# Designing an antibody against a Hymenobacter SgcJ/EcaC family oxidoreductase

Target sequence: MKYLLVLLCLLATARAEAQNAPRAAAATDEAAVRAPIEACLRSWNRHDYTDVASYTTADVDWVTDIGMWWRGREAVQRALQTYHRGMYRHTTLRSEQLTVRLLAPGVALAHQRAYISTYYPPDGIDQEYNRDGDKQLLISYTLLRQQGQWLIAAAQVTGINQVMAAYNPVQEH

Starting antibody, numbered sequentially along each chain: VH: QVQLQESGPGLVAPSQSLSITCTVSGFSLTSYAVNWVRQPPGKGLEWLGMIDTFDLEEYNSALKSRLSISKDNSKSQVFLKMNSLHTDDTARYYCARQYNFAMDYWGQGTTVTVSS VL: DIVLTQSPASLSASVGETVTITCRASGNINNRLAWYQQKQGKSPQLLVYYASRLADGVPSRFSGSGSGTQYSLKINSLQPDDFGSYYCQHIGFGSTFGGGTKLEIK

A model of the two together, with the target as the first chain:
Amino acid sequence: MKYLLVLLCLLATARAEAQNAPRAAAATDEAAVRAPIEACLRSWNRHDYTDVASYTTADVDWVTDIGMWWRGREAVQRALQTYHRGMYRHTTLRSEQLTVRLLAPGVALAHQRAYISTYYPPDGIDQEYNRDGDKQLLISYTLLRQQGQWLIAAAQVTGINQVMAAYNPVQEH
Amino acid sequence: QVQLQESGPGLVAPSQSLSITCTVSGFSLTSYAVNWVRQPPGKGLEWLGMIDTFDLEEYNSALKSRLSISKDNSKSQVFLKMNSLHTDDTARYYCARQYNFAMDYWGQGTTVTVSS
Amino acid sequence: DIVLTQSPASLSASVGETVTITCRASGNINNRLAWYQQKQGKSPQLLVYYASRLADGVPSRFSGSGSGTQYSLKINSLQPDDFGSYYCQHIGFGSTFGGGTKLEIK
């Protein structure tokens, strides 16, 4: 009798925790997943990546919209900071849409539609045919929870080709 | 289904402040940017400002000293505040969702009359 | 700030006619231009986005075109329900509307 009551109490508490934990963890995790993405956006808009360690994993991967592949936090910070001393130094990044999906415990995927203001390519040519700017981006983020903190583990930047978007075989929203 | 609904005071005296609430459903304010637009009687549309998915704000440059936009994501509400009202601020006020550089869903609007 | 100049300010036309409304931007807006229809007493409704793409449910007799600083909305075979006001809009870092075009029945 005594051991049966203890066993029933343990089963009841375990079941209650299991029923509530995924829903509460999902809501908390979705809000927490946004924080590193927001911090990254603030670094862009300040043009200062000195705090990149606060929102990325040490081995973060970054793939640009033109296929540059930066591996590791030091490389990512150096590359982004270099561009923000140059062609991005006067740009603003704005977020139009953001979705977050929890793929597994401690693993998230986010997609952000964003756009940046006018900038000049690295060649420095300020001509009408070289007015690449006001780019529209779809950014995929992979995020991992490490020691209670969500961090960007990978970012894949894709330029939206609006001409070709008209031929998308599925609705976007 | 996506819906937006504005709620405001109706009549406000000059020099006072205007507060309007936009309540949204069918989408999350953490997922889409929202814009405010007004229309004086018999006149065209005037953009007032926006708030994005990370609470970054942009305002009409001619009005920005009098405007503020904020939101409460948990209540699905966006707020517009305008200070130092004039009779010229009489208008129908709209909120609208932004997607792909357009306002794809609009509220019905709420009319605000600024009069003594 | 981008300024949009919309022409004409008003237009009278008969059912069955084809009309064109223009919108000129003060600088290149790279097709980030939308068109809205507003019937009297109603909210604006999106017709066209990204200069030329029809919003869901919009009849194919509406079409948008243009690039750079010059944009147009064309309405083929006007129907009674098409009379009202039309606005162009640019969204970028800030936003602006054109002055509007009132389309009236002749």

Every structure and binding effect described here is predicted by computation, not measured.

## Heavy F101I/D104E and light R53F

In CDR-H3, heavy F101 packs on target Y115 and Q136, and heavy D104 has no steady contact. Light R53, in CDR-L2, hydrogen-bonds to target Q162 and lies against A165 and A166. What do these mutations do to the starting design?

The design is predicted to bind more tightly and becomes the parent for further mutations. Heavy I101 keeps the same partners, heavy E104 grazes target H173, and light F53 packs on target Q162 and A166. Heavy D52 gains a hydrogen bond to the target S95 backbone. No single mutation can be credited.

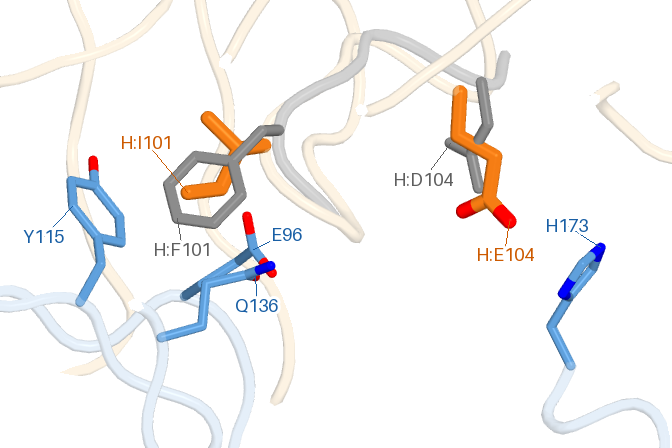
Heavy F101I/D104E near target E96, Y115, Q136 and H173, with old side chains gray, new ones orange and target residues blue. In every panel, a dashed line is a polar contact in that particular model; the discussion ignores those that don't recur across predictions.

## Heavy D52H and light D56Y

Heavy D52, in CDR-H2, bonds to the backbone of target strand residue S95, while light D56 in CDR-L2 brushes target Q171. How do rings fare here?

Predicted binding is far weaker, so the parent stays. Light Y56 packs on target Q171, but heavy H52 rests on target R94 without the S95 bond, which is the likelier cost.

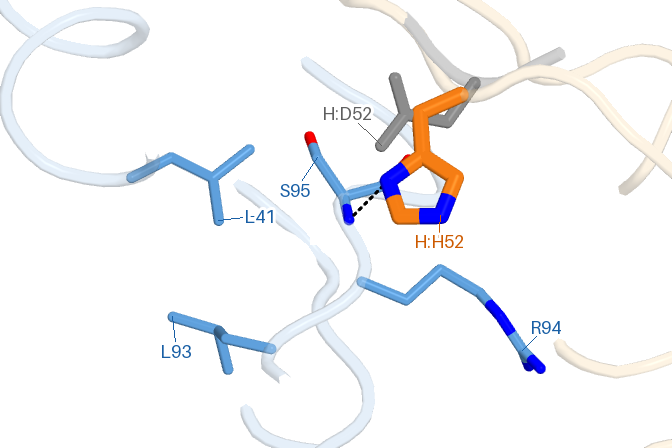
Heavy D52H beside target R94 and S95.

## Heavy D52E/T53S and light Y50N

Heavy T53 joins heavy D52 in hydrogen-bonding to target S95, and also contacts R34 and Q97. Light Y50 packs on target Q162. What happens when all three change size?

This design is predicted to bind much more weakly and is dropped. No reliable pose emerges. The longer heavy E52 may misplace its carboxylate, though any of the mutations could contribute.

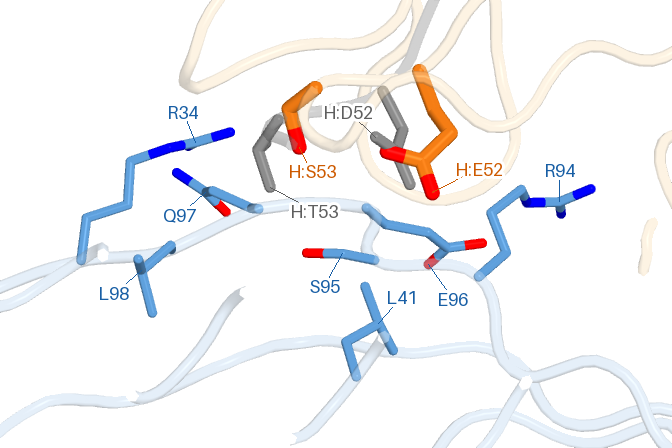
Heavy D52E/T53S near target R94, S95 and Q97.

## Heavy E58T/N100F and light G92D

Heavy E58 forms a salt bridge with target R94, heavy N100 hydrogen-bonds to target E96 and R113, and light G92 in CDR-L3 skims target Y115. What follows from replacing them?

The parent is kept, as the design is predicted to bind more weakly. Heavy F100 packs on target R113, Q136 and I160, but the salt bridge and R113 bond are gone. Light D92 also sits near the like-charged target D134. The polar losses and repulsion probably outweigh the added packing.

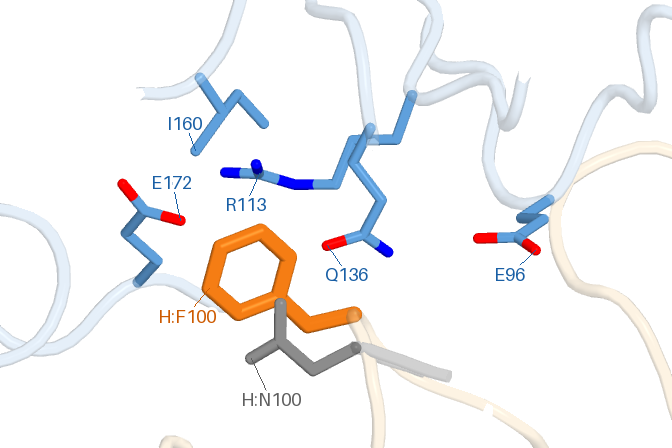
Heavy N100F among target E96, R113, Q136 and I160.

## Heavy Y32F/Y99F

Heavy Y32, in CDR-H1, hydrogen-bonds to target Q97, and heavy Y99 to target R113 and E172. Do their hydroxyls matter?

Predicted binding is about the same, and the parent stays. Those bonds vanish, yet both rings still pack on target Q97 and new bonds form elsewhere, so the hydroxyls seem dispensable.

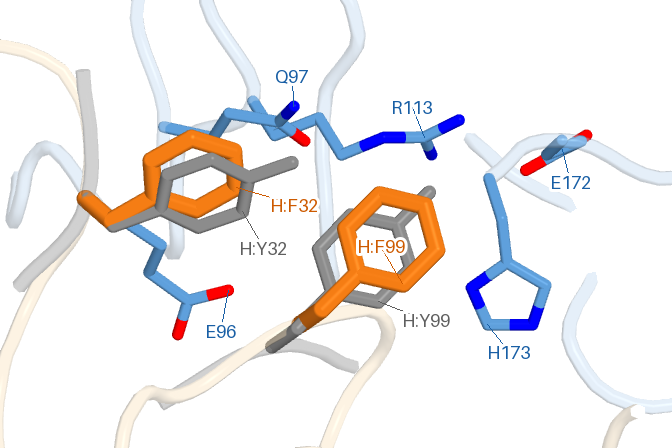
Heavy Y32F/Y99F near target Q97, R113, E172 and H173.

## Heavy T53S and light F53N/F93S

Heavy T53 packs on target Q97, light F53 on target Q162 and A166, and light F93 across target T92, R94 and Y115 through S117. How do smaller polar side chains compare?

They are predicted to bind more weakly and are not kept. Heavy S53 still bonds to target S95 but leaves Q97, and both light positions give up packing, a plausible cause. Since a pose survives, heavy T53S alone probably does not explain its disappearance with heavy D52E and light Y50N.

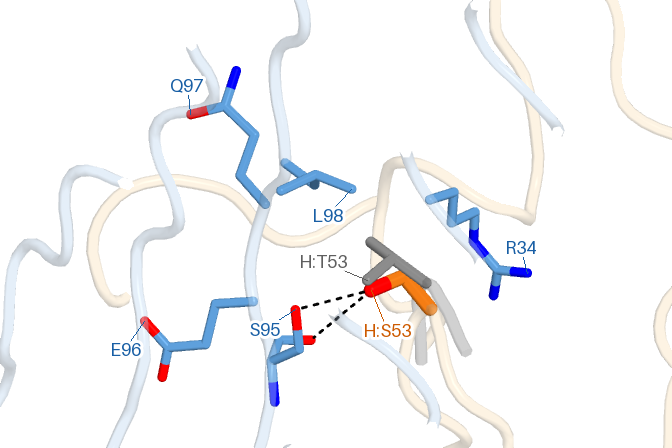
Heavy T53S beside target R34, S95 and Q97.

## Heavy F54Y and light D56N/F93R

Heavy F54 nestles between target helix residues R34, I37, E38 and L41 and strand residues S95 and L98. Light D56 grazes target Q171, and light F93 covers the patch around target Y115. What does added polarity at heavy 54 and light 93 do, with an amide at light 56?

Predicted binding hardly changes, leaving the parent in place. Heavy Y54 keeps the same neighbors, and light N56 remains marginal. Light R93 packs only on target S117, and the contacts do not explain why that loss is tolerated.

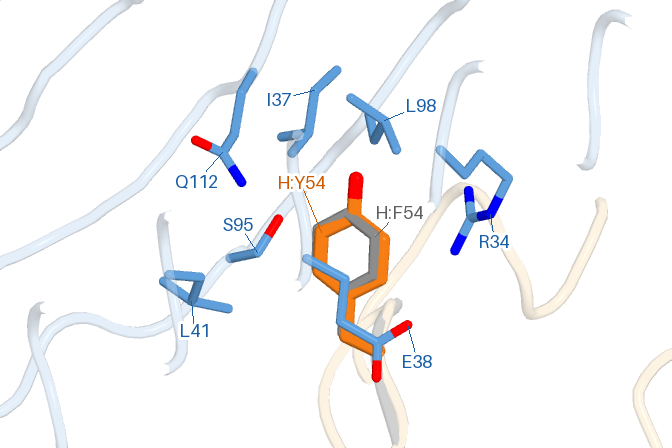
Heavy F54Y among target R34, I37, E38, L41 and L98.

## Heavy T53N/F54Y

Heavy T53 bonds to target S95 through both backbone and side chain, next to heavy F54 against the helix. What if both change?

The pair is predicted to bind far more weakly and is discarded. Its pose is too uncertain to read. Heavy F54Y is tolerated in the previous design, so suspicion falls on heavy N53, whose amide may not fit where a short hydroxyl side chain does.

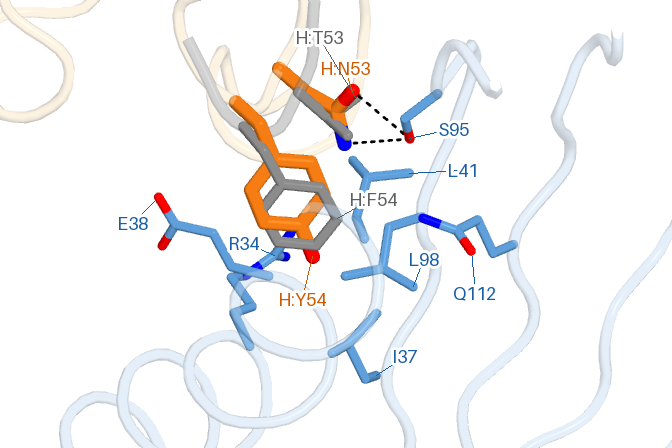
Heavy T53N/F54Y near target R34, L41, S95 and L98.

## Heavy Y32R and light G92K

Heavy Y32 packs on and bonds to target Q97, while light G92 lies just within reach of target Y115. How do positive charges fare?

Weaker binding is predicted, so the parent stands. Heavy R32 reaches the target H173 backbone and light K92 packs on target Y115, but heavy I101 loses its own Y115 contact. That also happens with light G92D, suggesting that these side chains crowd the site.

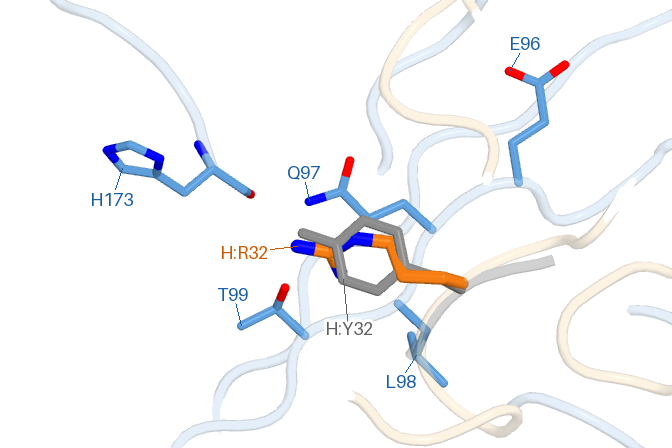
Heavy Y32R near target Q97 and H173.

## Light R32Q/F93W

Light R32, in CDR-L1, forms a salt bridge with target D134, and light F93 lies across target R94 and Y115. What comes of a neutral amide and a larger ring?

This design is predicted to bind more tightly and is the new parent. Light Q32 hydrogen-bonds to target Y115 and Q162, light W93 retains most of the ring contacts, and light Y50 gains a bond to target Q136. These bonds may more than repay the lost salt bridge, though the mutations are not tested separately.

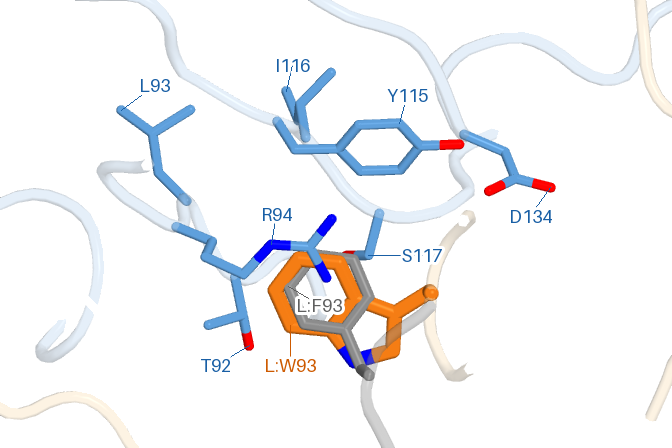
Light F93W against target T92, R94, Y115 and S117.

## Heavy Y99F/N100Y and light N30H

Heavy Y99 contacts target Q97, E172 and H173, heavy N100 bonds to target R113, and light N30 brushes target Q162. What is the effect of replacing them?

The design is predicted to bind more weakly and is set aside. Heavy F99 keeps only target H173, and light H30 stays peripheral. Heavy Y100 bonds to target R113 and E172, but light Y50 loses its packing on target Q136. With heavy Y99F tolerated earlier, bulk at heavy 100 is the likelier problem.

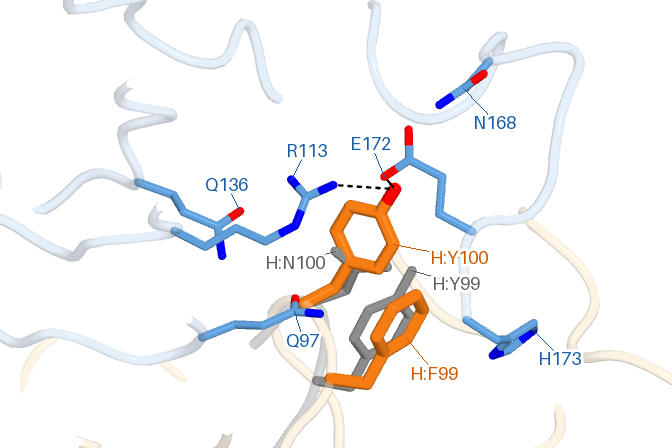
Heavy Y99F/N100Y near target R113, Q136, E172 and H173.

## Heavy S31V and light F53R

Heavy S31 hydrogen-bonds to target R34 and L98, and light F53 packs on target A166. What do valine and the original arginine do here?

Tighter binding is predicted, and both mutations carry forward. Heavy V31 keeps just the backbone pairing with target L98. Light R53 now bonds to the backbones of target A166, N168 and V170, whose carbonyls would suit its guanidinium group. It lacks these bonds in the starting design, so its value may depend on its surroundings, and valine could also contribute.

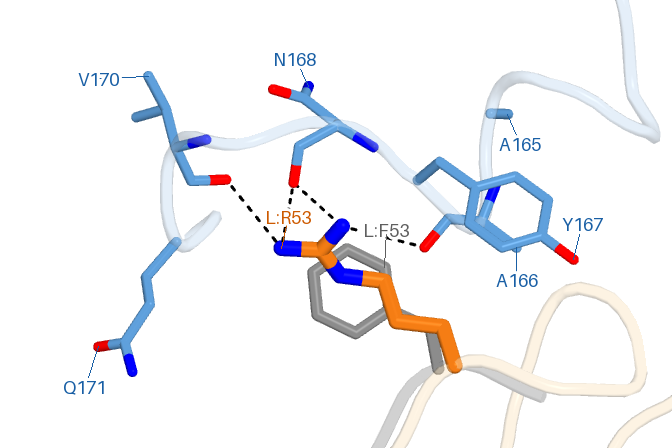
Light F53R beside target A166, N168 and V170.

## Heavy T30D/T53D and light D56H

Heavy T30 contacts target R34, heavy T53 bonds to target R34 and S95, and light D56 grazes target Q171 and H173. How does this redistribution of charge fare?

Predicted binding weakens sharply, and the parent is retained. No dependable pose is found. Heavy D53 may bury a charge against the target strand, near E96, although the other mutations cannot be cleared.

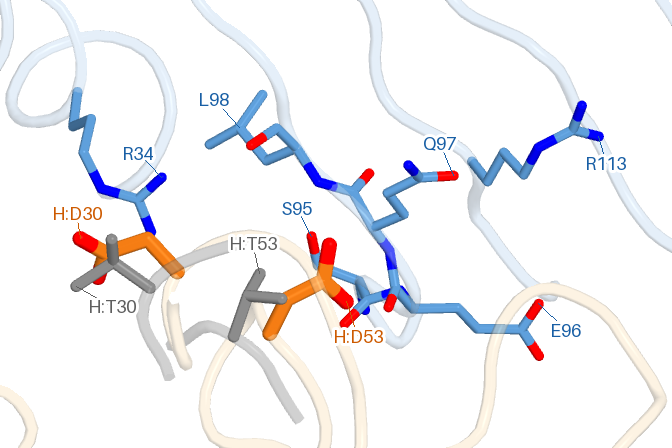
Heavy T30D/T53D, laid onto the parent's pose, near target R34, S95 and E96.

## Heavy T30G/A33D

Heavy T30 packs on target R34, while heavy A33 packs on target E96 and pairs with its backbone. What do glycine and aspartate do to CDR-H1?

They are predicted to bind far more weakly and are left behind. The pose is again unresolved. Heavy D33 could repel target E96, and heavy G30 could loosen the loop.

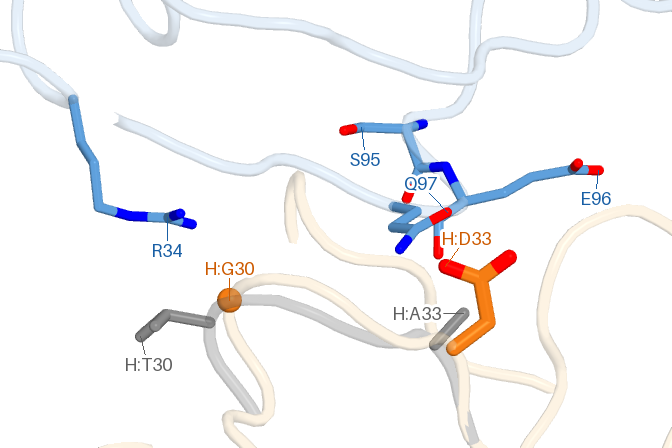
Heavy T30G/A33D, laid onto the parent's pose, near target R34 and E96.

## Light S52M/I91Y/W93Y

Light S52 is at the fringe of target A166 and Y167, and light I91 at that of target R94 and Y115. Light W93 packs across the R94 and Y115 patch. How do methionine and two tyrosines compare?

The design is predicted to bind more tightly and replaces the parent. Light M52 packs on target A166 and Y167. Light Y91 bonds to target E96 and packs on Y115 and Q136, while the light Y93 backbone bonds to target R94 and Y115. Filling these gaps probably outweighs losing the bonds from heavy E58 to target R94 and heavy Q98 to target E96.

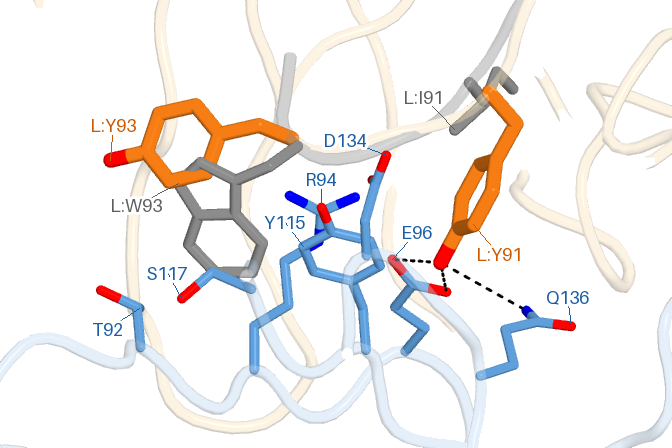
Light I91Y/W93Y among target R94, E96, Y115 and Q136.

## The resulting antibody

The best design carries heavy S31V/F101I/D104E and light R32Q/S52M/I91Y/W93Y, the last replacing the original light F93. It is predicted to bind far more tightly than the start, with a confidently modelled interface.

Final sequences: VH: QVQLQESGPGLVAPSQSLSITCTVSGFSLTVYAVNWVRQPPGKGLEWLGMIDTFDLEEYNSALKSRLSISKDNSKSQVFLKMNSLHTDDTARYYCARQYNIAMEYWGQGTTVTVSS VL: DIVLTQSPASLSASVGETVTITCRASGNINNQLAWYQQKQGKSPQLLVYYAMRLADGVPSRFSGSGSGTQYSLKINSLQPDDFGSYYCQHYGYGSTFGGGTKLEIK

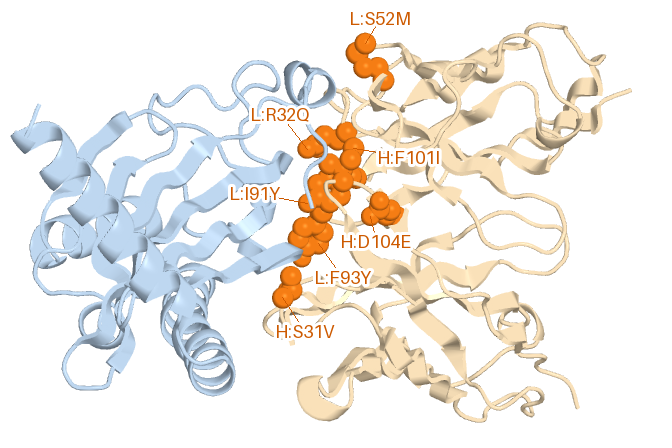
The final complex, with the target pale blue, the antibody pale orange and side chains that differ from the start as orange spheres.

## What this target wants from a binder

The predictions favor backbone pairing with the target strand from S95 to L98, supplied by heavy V31, A33 and T53. Around it they prefer aspartate at heavy 52, a short hydroxyl side chain at heavy 53, and an aromatic ring at heavy 54 against the target helix. Heavy N100 offers a compact polar partner for target R113.

On the light chain, the favored combination puts tyrosines at 91 and 93 around target Y115 and glutamine at 32 near target Q162. Methionine at light 52 and arginine at light 53 engage target A166 through V170.

The predictions discourage acids at heavy 33 or 53, larger residues at heavy 52 or 53, rings at heavy 100, and charged replacements for light G92. These preferences are inferred from mutations made in combination.